# Exploring a nanobody interface with a bacterial DUF2914 protein

Our target was a bacterial DUF2914 domain-containing protein, possibly just one domain of it: MRFLAHSCLFVSLLLFMPGQIMAQEGSLTVAEMSITTRIVRGNPVDSVQCISSSALHELYCFTKIAAPDDGEREIVHVWYRNDEKISRFLLPVRGTSWRTYSKKLITKGMAGDWRVDVLDSDGNLLKSTKFRLN

Our starting binder was this nanobody: QVQLVETGGGLVQAGGSLRLSCAASGNTSGIYLMGWYRQAPGKQRELVAAISRLGGTEYADSVQGRFTISRDNAKNAVYLQMNSLTPEDTAVYFCNAVQATGSRHPRQIEYWGQGTQVTVSS

Here is the predicted structure of the unmutated complex.
Amino acid sequence: MRFLAHSCLFVSLLLFMPGQIMAQEGSLTVAEMSITTRIVRGNPVDSVQCISSSALHELYCFTKIAAPDDGEREIVHVWYRNDEKISRFLLPVRGTSWRTYSKKLITKGMAGDWRVDVLDSDGNLLKSTKFRLN
Amino acid sequence: QVQLVETGGGLVQAGGSLRLSCAASGNTSGIYLMGWYRQAPGKQRELVAAISRLGGTEYADSVQGRFTISRDNAKNAVYLQMNSLTPEDTAVYFCNAVQATGSRHPRQIEYWGQGTQVTVSS
């Protein structure tokens, strides 16, 4: 009896080889995320980490979401300023690869340390990104 | 193009209730989010409540527990039940809808109603 594929390495690899549905841990994932000044043809044109709030701007949080099937799902973008919750945006996910975004009008008095959290519909944190408004 | 028609505004005494309705018509395919914003004199327009096609809701902190948003997906209609009203709730209330269209290059388009006045007397 030769255990060519057995061995602790082979057995473990064979048990988790291609075709196994191990993705139970990630029903939605955030494939791309960025803070951007503009969306063109469904894509962010830049990625900002710091920008001045002294002029009126709108900023976008762009996300590309990966899903396991074509079922309709929902995510939430939560915008924080200095750790205070400011806005929540309910966004659809329709398909296995879906681009969506939230928009925030930037006015005077909004300087601070900002964060956007991406949540699934159960409230689980999927991804987070930070940026600074001066 | 989508048209939003609000009804149900008016004058009410403090402590009273009102129910706002908004129906969407036209090319309503892909309307994902519907809701209400309000604008009081001298203030910026602010979110009051929103509801997604899947039933997810969002409320402003100032209305949490007093206002309830609901939706009829078959009619593309959204409703705002406003209870325990105070003079601070006086504003023009605007219906809003967000349409997500396209599969390869998704677009998010906002539509606004004309607004309906809500006045809460003390």

Let's look at the site, numbering each chain sequentially rather than by antibody convention. The binder's CDR1 lay against target Glu74 and the strand from Leu90 to Pro92. CDR2 met charged target residues, including Glu72 and Arg88, while CDR3 reached Arg41, Arg94 and the strand from Trp98 to Tyr101.

Every structure and outcome I'll describe is a model's prediction, untested by experiment. Mutations were always in the binder, and each design was built on and compared with the best so far, which I'll call the template.

## Arg53→Lys and Gln108→His

Carrying Arg53→Lys and Gln108→His, the nanobody was predicted to bind far more weakly than the template. Its Arg53 had formed a salt bridge with target Glu72, and its Gln108 had hydrogen-bonded to target Thr100 and Tyr101. The variant could not be placed reliably, so we cannot say what replaced those contacts.

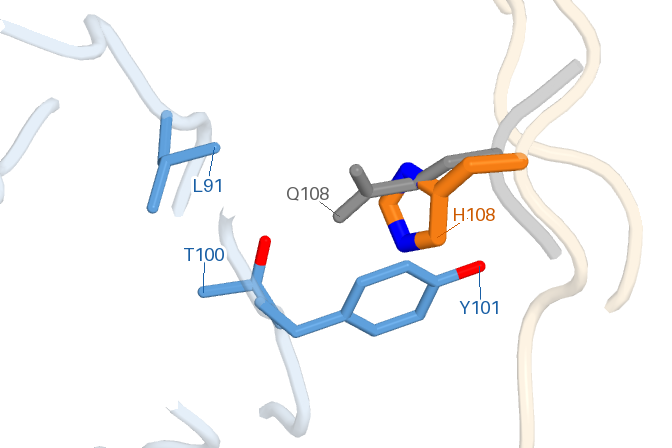
Gln108→His, overlaid on the earlier pose near target Leu91, Thr100 and Tyr101, with old side chains gray, new ones orange and target residues blue. Each close-up shows one of several predicted models, with close polar atoms joined by dashes; the text counts only contacts that most of the models share.

## Tyr32→Met and Leu33→Ile

The Tyr32→Met, Leu33→Ile variant engaged the target more strongly in the model, and became the template. The binder shifted: Met32 gave up tyrosine's hydrogen bond to target Glu74 and lay against Glu72, Pro92 and Arg94. Where leucine had met only target Leu90, Ile33 also reached Leu91 and Pro92. Broader hydrophobic packing may have outweighed the missing bond.

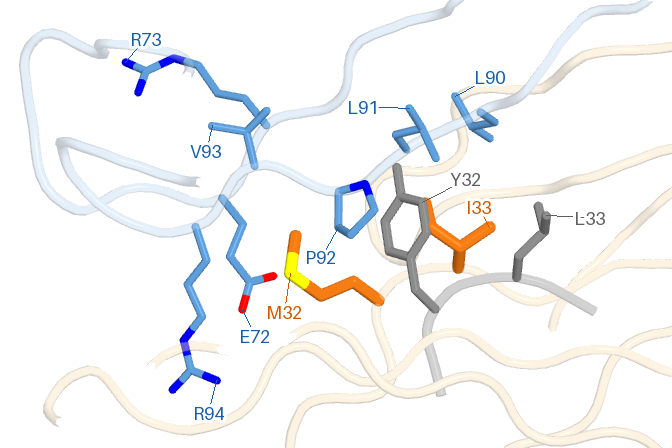
Tyr32→Met and Leu33→Ile beside target Glu72, Leu90, Leu91, Pro92 and Arg94.

## Arg53→Tyr and Tyr59→Phe

With Arg53→Tyr and Tyr59→Phe present, the predicted hold loosened sharply. Neutral Tyr53 only grazed target Glu72, arginine's former salt-bridge partner. Binder position 59 hardly reached target Arg88 with either ring, making the lost charge pair the likelier cause.

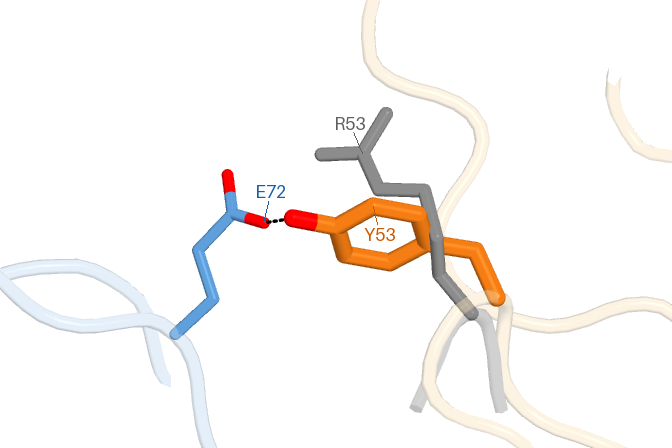
Arg53→Tyr beside target Glu72.

## Met32→Tyr and Ala100→Val

Following Met32→Tyr and Ala100→Val, the modelled complex was more stable, and this became the template. The pose moved again, and Tyr32 recovered its hydrogen bond to target Glu74, though binder Ile33 withdrew from Leu91 and Pro92. Binder Val100 kept alanine's backbone bond to target Arg94 and traded packing on Trp98 for Pro92. A branched hydrophobic group plausibly suited that proline ring, but either mutation could have contributed.

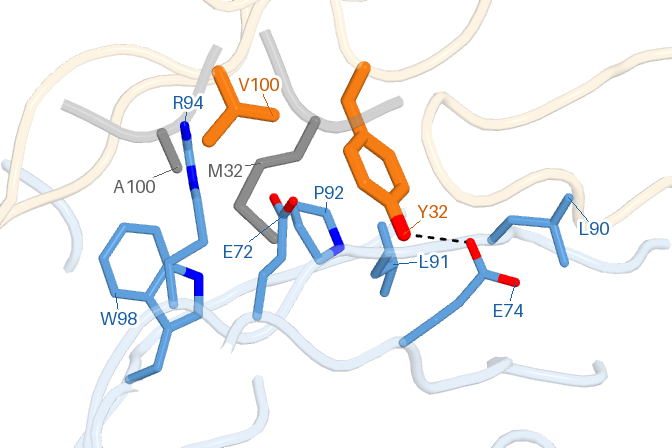
Met32→Tyr and Ala100→Val near target Glu74, Leu91, Pro92, Arg94 and Trp98.

## His105→Phe and Gln108→Glu

In the presence of His105→Phe and Gln108→Glu, predicted binding was greatly diminished. Binder position 105 moved from target Arg41 to Gly42 and Arg99. Glu108 lost glutamine's hydrogen bonds to target Thr100 and Tyr101, perhaps because a carboxylate cannot donate a hydrogen bond as an amide does.

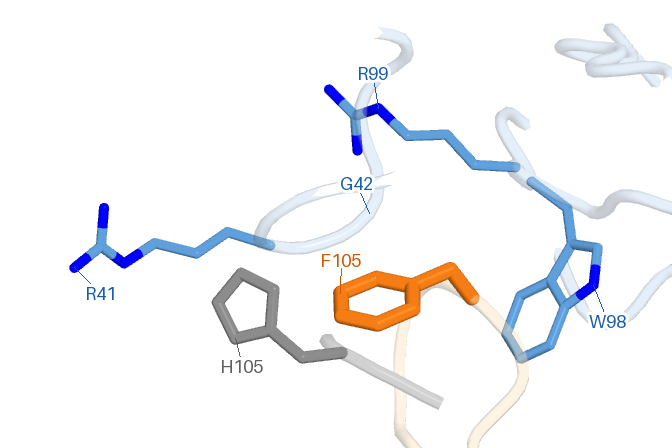
His105→Phe, with the old binder overlaid on the new pose, near target Arg41, Gly42, Trp98 and Arg99.

## Gly102→Val and Gln108→Leu

Carrying Gly102→Val and Gln108→Leu, the nanobody was expected to be a much weaker binder. Gly102 had skimmed target Trp98, and valine found no lasting partner. Leu108 kept its backbone bond and packing with target Tyr101, but had no amide for side-chain hydrogen bonds. Binder Val100 also let go of target Arg94, suggesting a wider disturbance of CDR3.

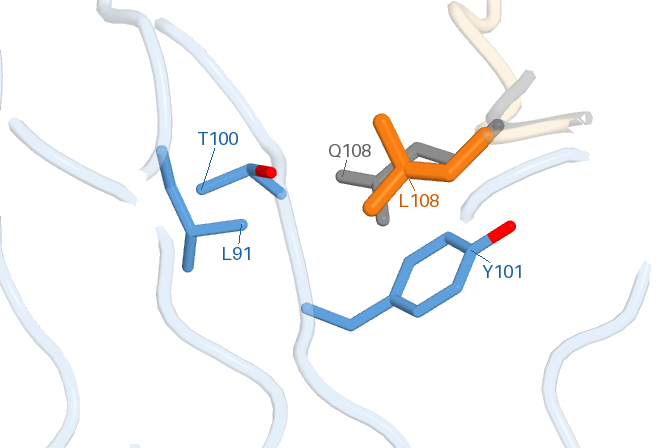
Gln108→Leu beside target Leu91, Thr100 and Tyr101.

## Ser52→Lys and Glu58→Tyr

The Ser52→Lys, Glu58→Tyr variant was predicted to engage far less strongly. In the template, Ser52 had hydrogen-bonded to target Glu74, and Glu58 had paired with target Arg88. No dependable pose emerged, so crowding by lysine and loss of the salt bridge remained only possibilities.

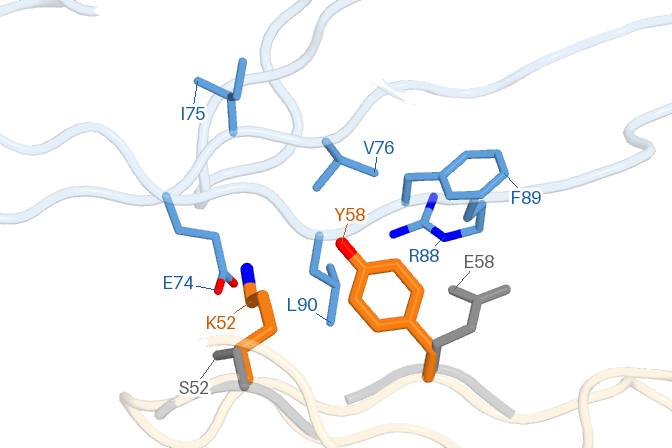
Ser52→Lys and Glu58→Tyr, overlaid on the earlier pose near target Glu74, Val76, Arg88 and Leu90.

## Tyr32→Val and Gln108→Glu

With Tyr32→Val and Gln108→Glu, the computed grip slackened greatly. These removed the hydroxyl that had bonded to target Glu74 and the amide beside target Thr100 and Tyr101. The variant's position was too uncertain to reveal new contacts.

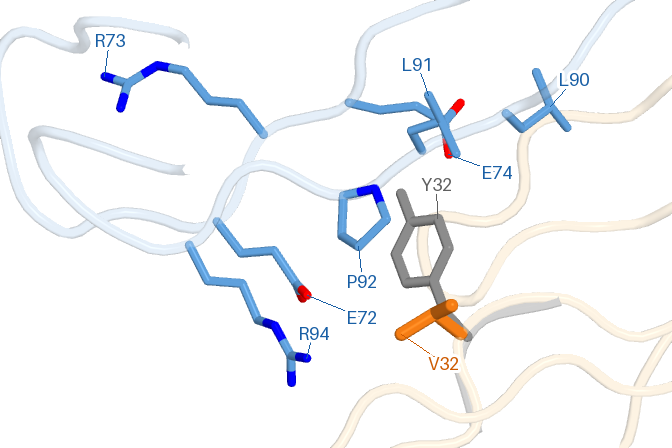
Tyr32→Val, overlaid on the earlier pose near target Glu74, Leu91 and Pro92.

## Arg53→Asp and Leu54→Lys

Following Arg53→Asp and Leu54→Lys, the predicted complex was far less stable. Notice that the charges found partners: Asp53 paired with target Arg94, whose like charge had sat near arginine, and Lys54 took over the salt bridge to target Glu72. But leucine's packing on target Arg73 disappeared, and binder Tyr32 lost Glu74. The new pairs apparently did not repay those losses.

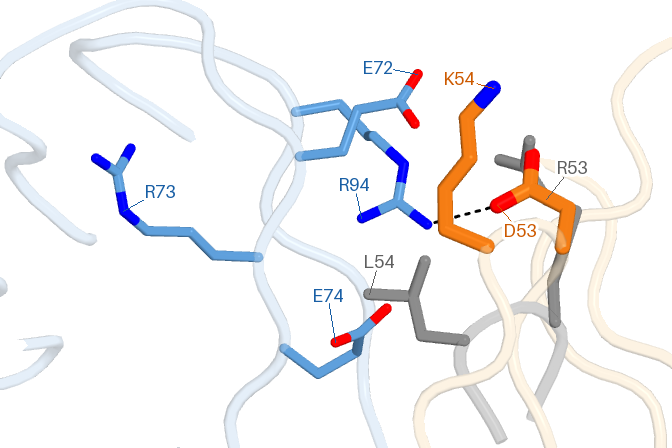
Arg53→Asp and Leu54→Lys among target Glu72, Arg73, Glu74 and Arg94.

## Tyr32→Phe and Leu54→Ile

In the presence of Tyr32→Phe and Leu54→Ile, modelled binding fell steeply. Phe32 still rested on target Leu91 and Pro92 but, lacking a hydroxyl, no longer engaged Glu74. Ile54 retained leucine's contacts with target Glu72 and Arg73 and added Glu74, so I would suspect the missing hydroxyl first.

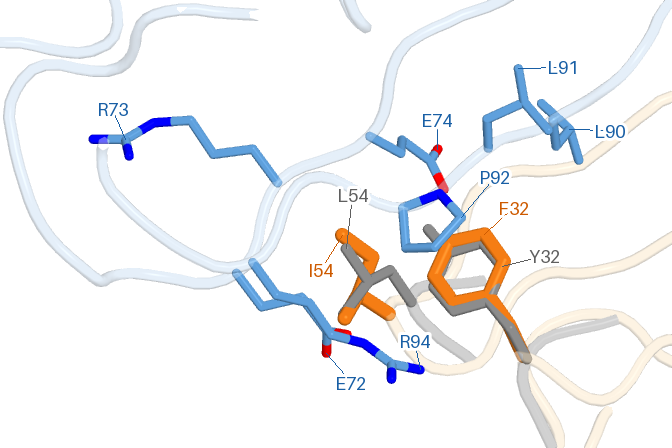
Tyr32→Phe and Leu54→Ile near target Glu72, Arg73, Glu74, Leu91 and Pro92.

## Leu54→Lys and Glu58→Gln

Carrying Leu54→Lys and Glu58→Gln, the nanobody was predicted to bind about as well as the template, which stayed in place. Lys54 left target Arg73 and hydrogen-bonded to the Glu72 backbone. Gln58 replaced the salt bridge to target Arg88 with a hydrogen bond and packed against Val76 and Leu90. The pose shifted and binder Tyr32 lost Glu74, so gains and losses may have cancelled.

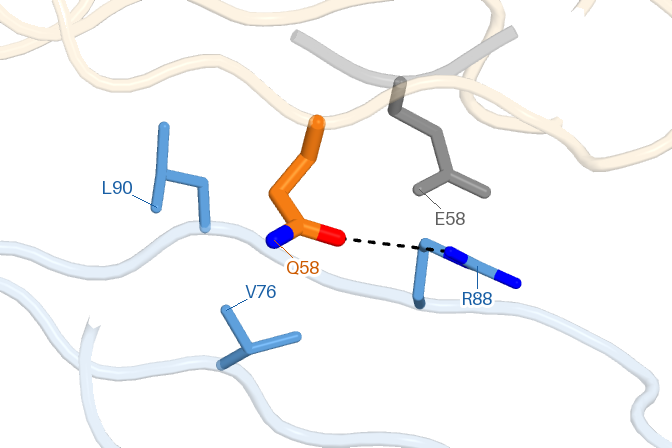
Glu58→Gln beside target Val76, Arg88 and Leu90.

## Ser52→Asp and Gln108→Gly

The Ser52→Asp, Gln108→Gly variant engaged much less strongly in the model. Asp52 abandoned serine's partner, target Glu74, for a salt bridge with Arg88, as charge repulsion might suggest. Gly108 retained none of glutamine's hold on target Thr100 and Tyr101, and the binder shifted, pulling its Tyr32 off Glu74.

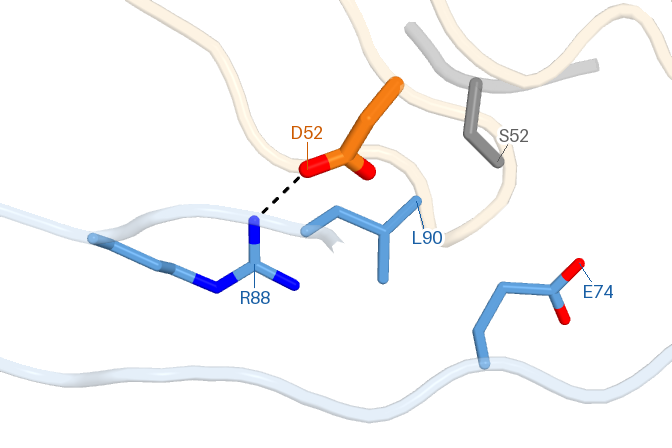
Ser52→Asp beside target Glu74, Arg88 and Leu90.

## Tyr32→Gly and Arg107→Lys

With Tyr32→Gly and Arg107→Lys, the expected hold loosened drastically. Glycine removed the ring that had covered target Leu91 and Pro92, whereas binder Arg107 had only brushed target Tyr101. The ring seemed the greater loss, though no trustworthy pose was available to check.

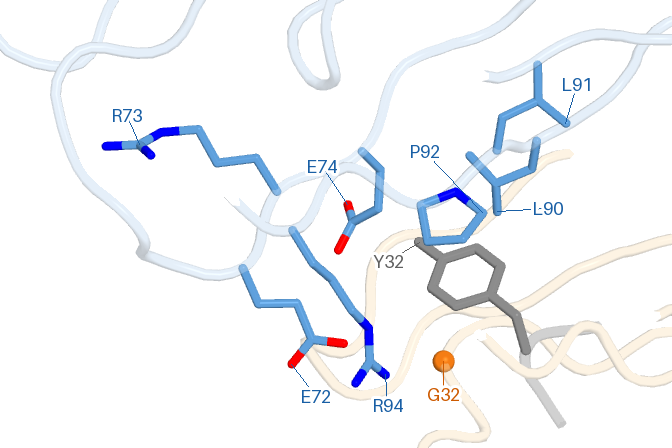
Tyr32→Gly near target Glu74, Leu91 and Pro92.

## Gly56→Leu and His105→Ala

Following Gly56→Leu and His105→Ala, the computed complex was much less stable. Leu56 packed against target Glu74 and Leu90, which glycine had scarcely reached, while Ala105 lost histidine's packing on target Arg41. That loss may have mattered, or leucine may have strained a loop suited to glycine.

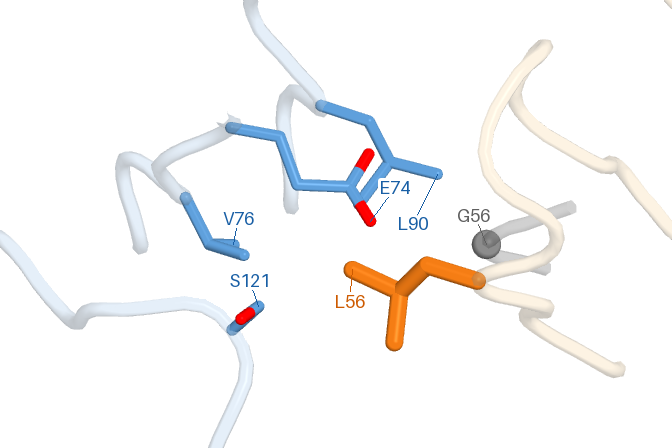
Gly56→Leu beside target Glu74, Val76, Leu90 and Ser121.

## Thr101→Ser and Pro106→Ala

In the presence of Thr101→Ser and Pro106→Ala, predicted binding was enhanced, and this became the template. Ser101 only skimmed target Arg94 and Trp98, where threonine had made no lasting contact. Ala106 kept proline's packing on target Trp98, added Thr100, and formed a backbone-to-backbone hydrogen bond with Arg99. Binder Arg104 also bonded to that backbone, and His105 gained target Gly42 and Arg99. Replacing proline frees a backbone NH, which may have helped CDR3 pair with the strand, although this mutation was never tried alone.

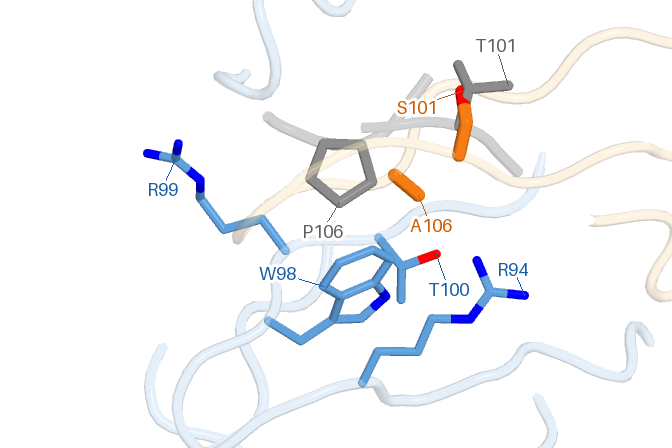
Thr101→Ser and Pro106→Ala near target Arg94, Trp98, Arg99 and Thr100.

## Tyr32→Gly and Arg104→Lys

Carrying Tyr32→Gly and Arg104→Lys, the nanobody was predicted to be far weaker. Gly32 lost tyrosine's contacts with target Glu74, Leu91 and Pro92, and the binder shifted. Lys104 lost the backbone bond to target Arg99, possibly through that movement, since lysine offers the same backbone as arginine.

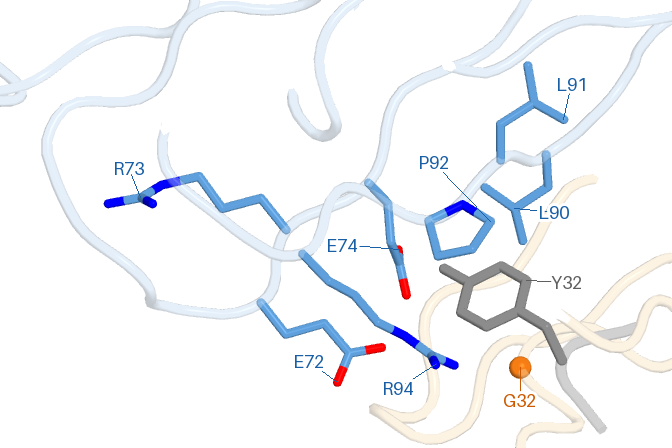
Tyr32→Gly among target Glu74, Leu91, Pro92 and Arg94.

## Tyr32→Phe and Ser52→Asn

The Tyr32→Phe, Ser52→Asn variant was modelled as engaging far less strongly. Phe32 again kept target Leu91 and Pro92 but lost Glu74. Asn52 preserved serine's hydrogen bond to Glu74 without its packing on target Leu90. Both phenylalanine designs thus pointed toward the hydroxyl, though neither isolated it.

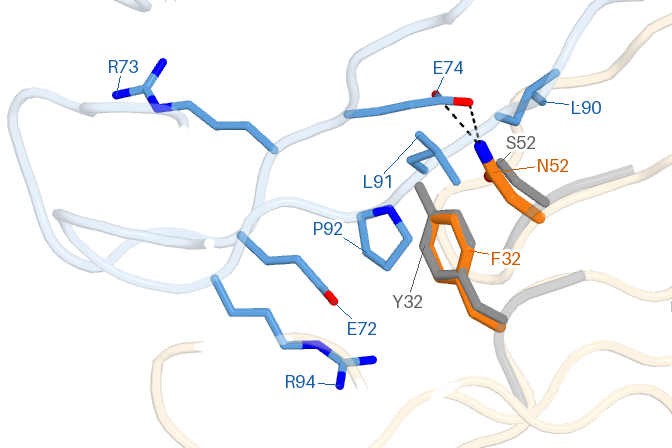
Tyr32→Phe and Ser52→Asn near target Glu74, Leu90, Leu91 and Pro92.

## His105→Phe and Ala106→Leu

With His105→Phe and Ala106→Leu, the predicted hold weakened greatly. Leu106 kept alanine's contacts and added target Pro92, but Phe105 retained only target Gly42, losing Arg41 and Arg99. Histidine's smaller, polar ring may have suited these arginines better, or leucine may have crowded the loop.

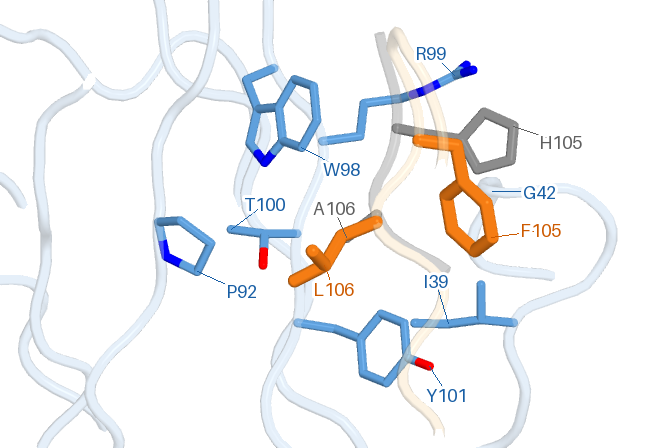
His105→Phe and Ala106→Leu near target Gly42, Pro92, Trp98, Arg99 and Thr100.

## What this target wants

The best design combined Leu33→Ile, Ala100→Val, Thr101→Ser and Pro106→Ala. It had a confidently modelled interface and was predicted to bind far better than the starting nanobody: QVQLVETGGGLVQAGGSLRLSCAASGNTSGIYIMGWYRQAPGKQRELVAAISRLGGTEYADSVQGRFTISRDNAKNAVYLQMNSLTPEDTAVYFCNAVQVSGSRHARQIEYWGQGTQVTVSS

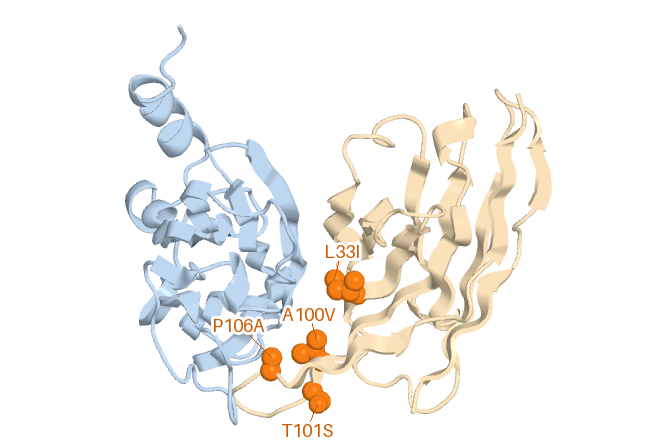
The final complex, with the target pale blue, the binder pale orange and side chains that differ from the start as orange spheres.

So what did the predictions favor, remembering that mutations always came in pairs? At binder position 32, they favored tyrosine, bonding to target Glu74 while covering Leu91 and Pro92. Methionine worked alongside Ile33, but designs with phenylalanine, valine or glycine fared poorly. Branched hydrophobic residues at binder positions 33 and 100 suited target Leu90 and Pro92, respectively.

In CDR2, they favored a small polar Ser52 against target Glu74, Arg53 opposite Glu72, and Leu54 on Glu72 and Arg73. Binder Glu58 complemented target Arg88, though Gln58 with Lys54 was tolerated.

In CDR3, they favored backbone pairing with target Arg99 through binder positions 104 and 106, with a small non-proline residue at 106. They also favored His105 against target Arg41, and the Gln108 amide beside target Tyr101.

Finally, the predictions argued against replacing binder Ser52, Arg53, His105 or Gln108, putting bulk in place of binder Gly56 or Gly102, and assuming that a new salt bridge or extra packing would repay the contacts it displaced.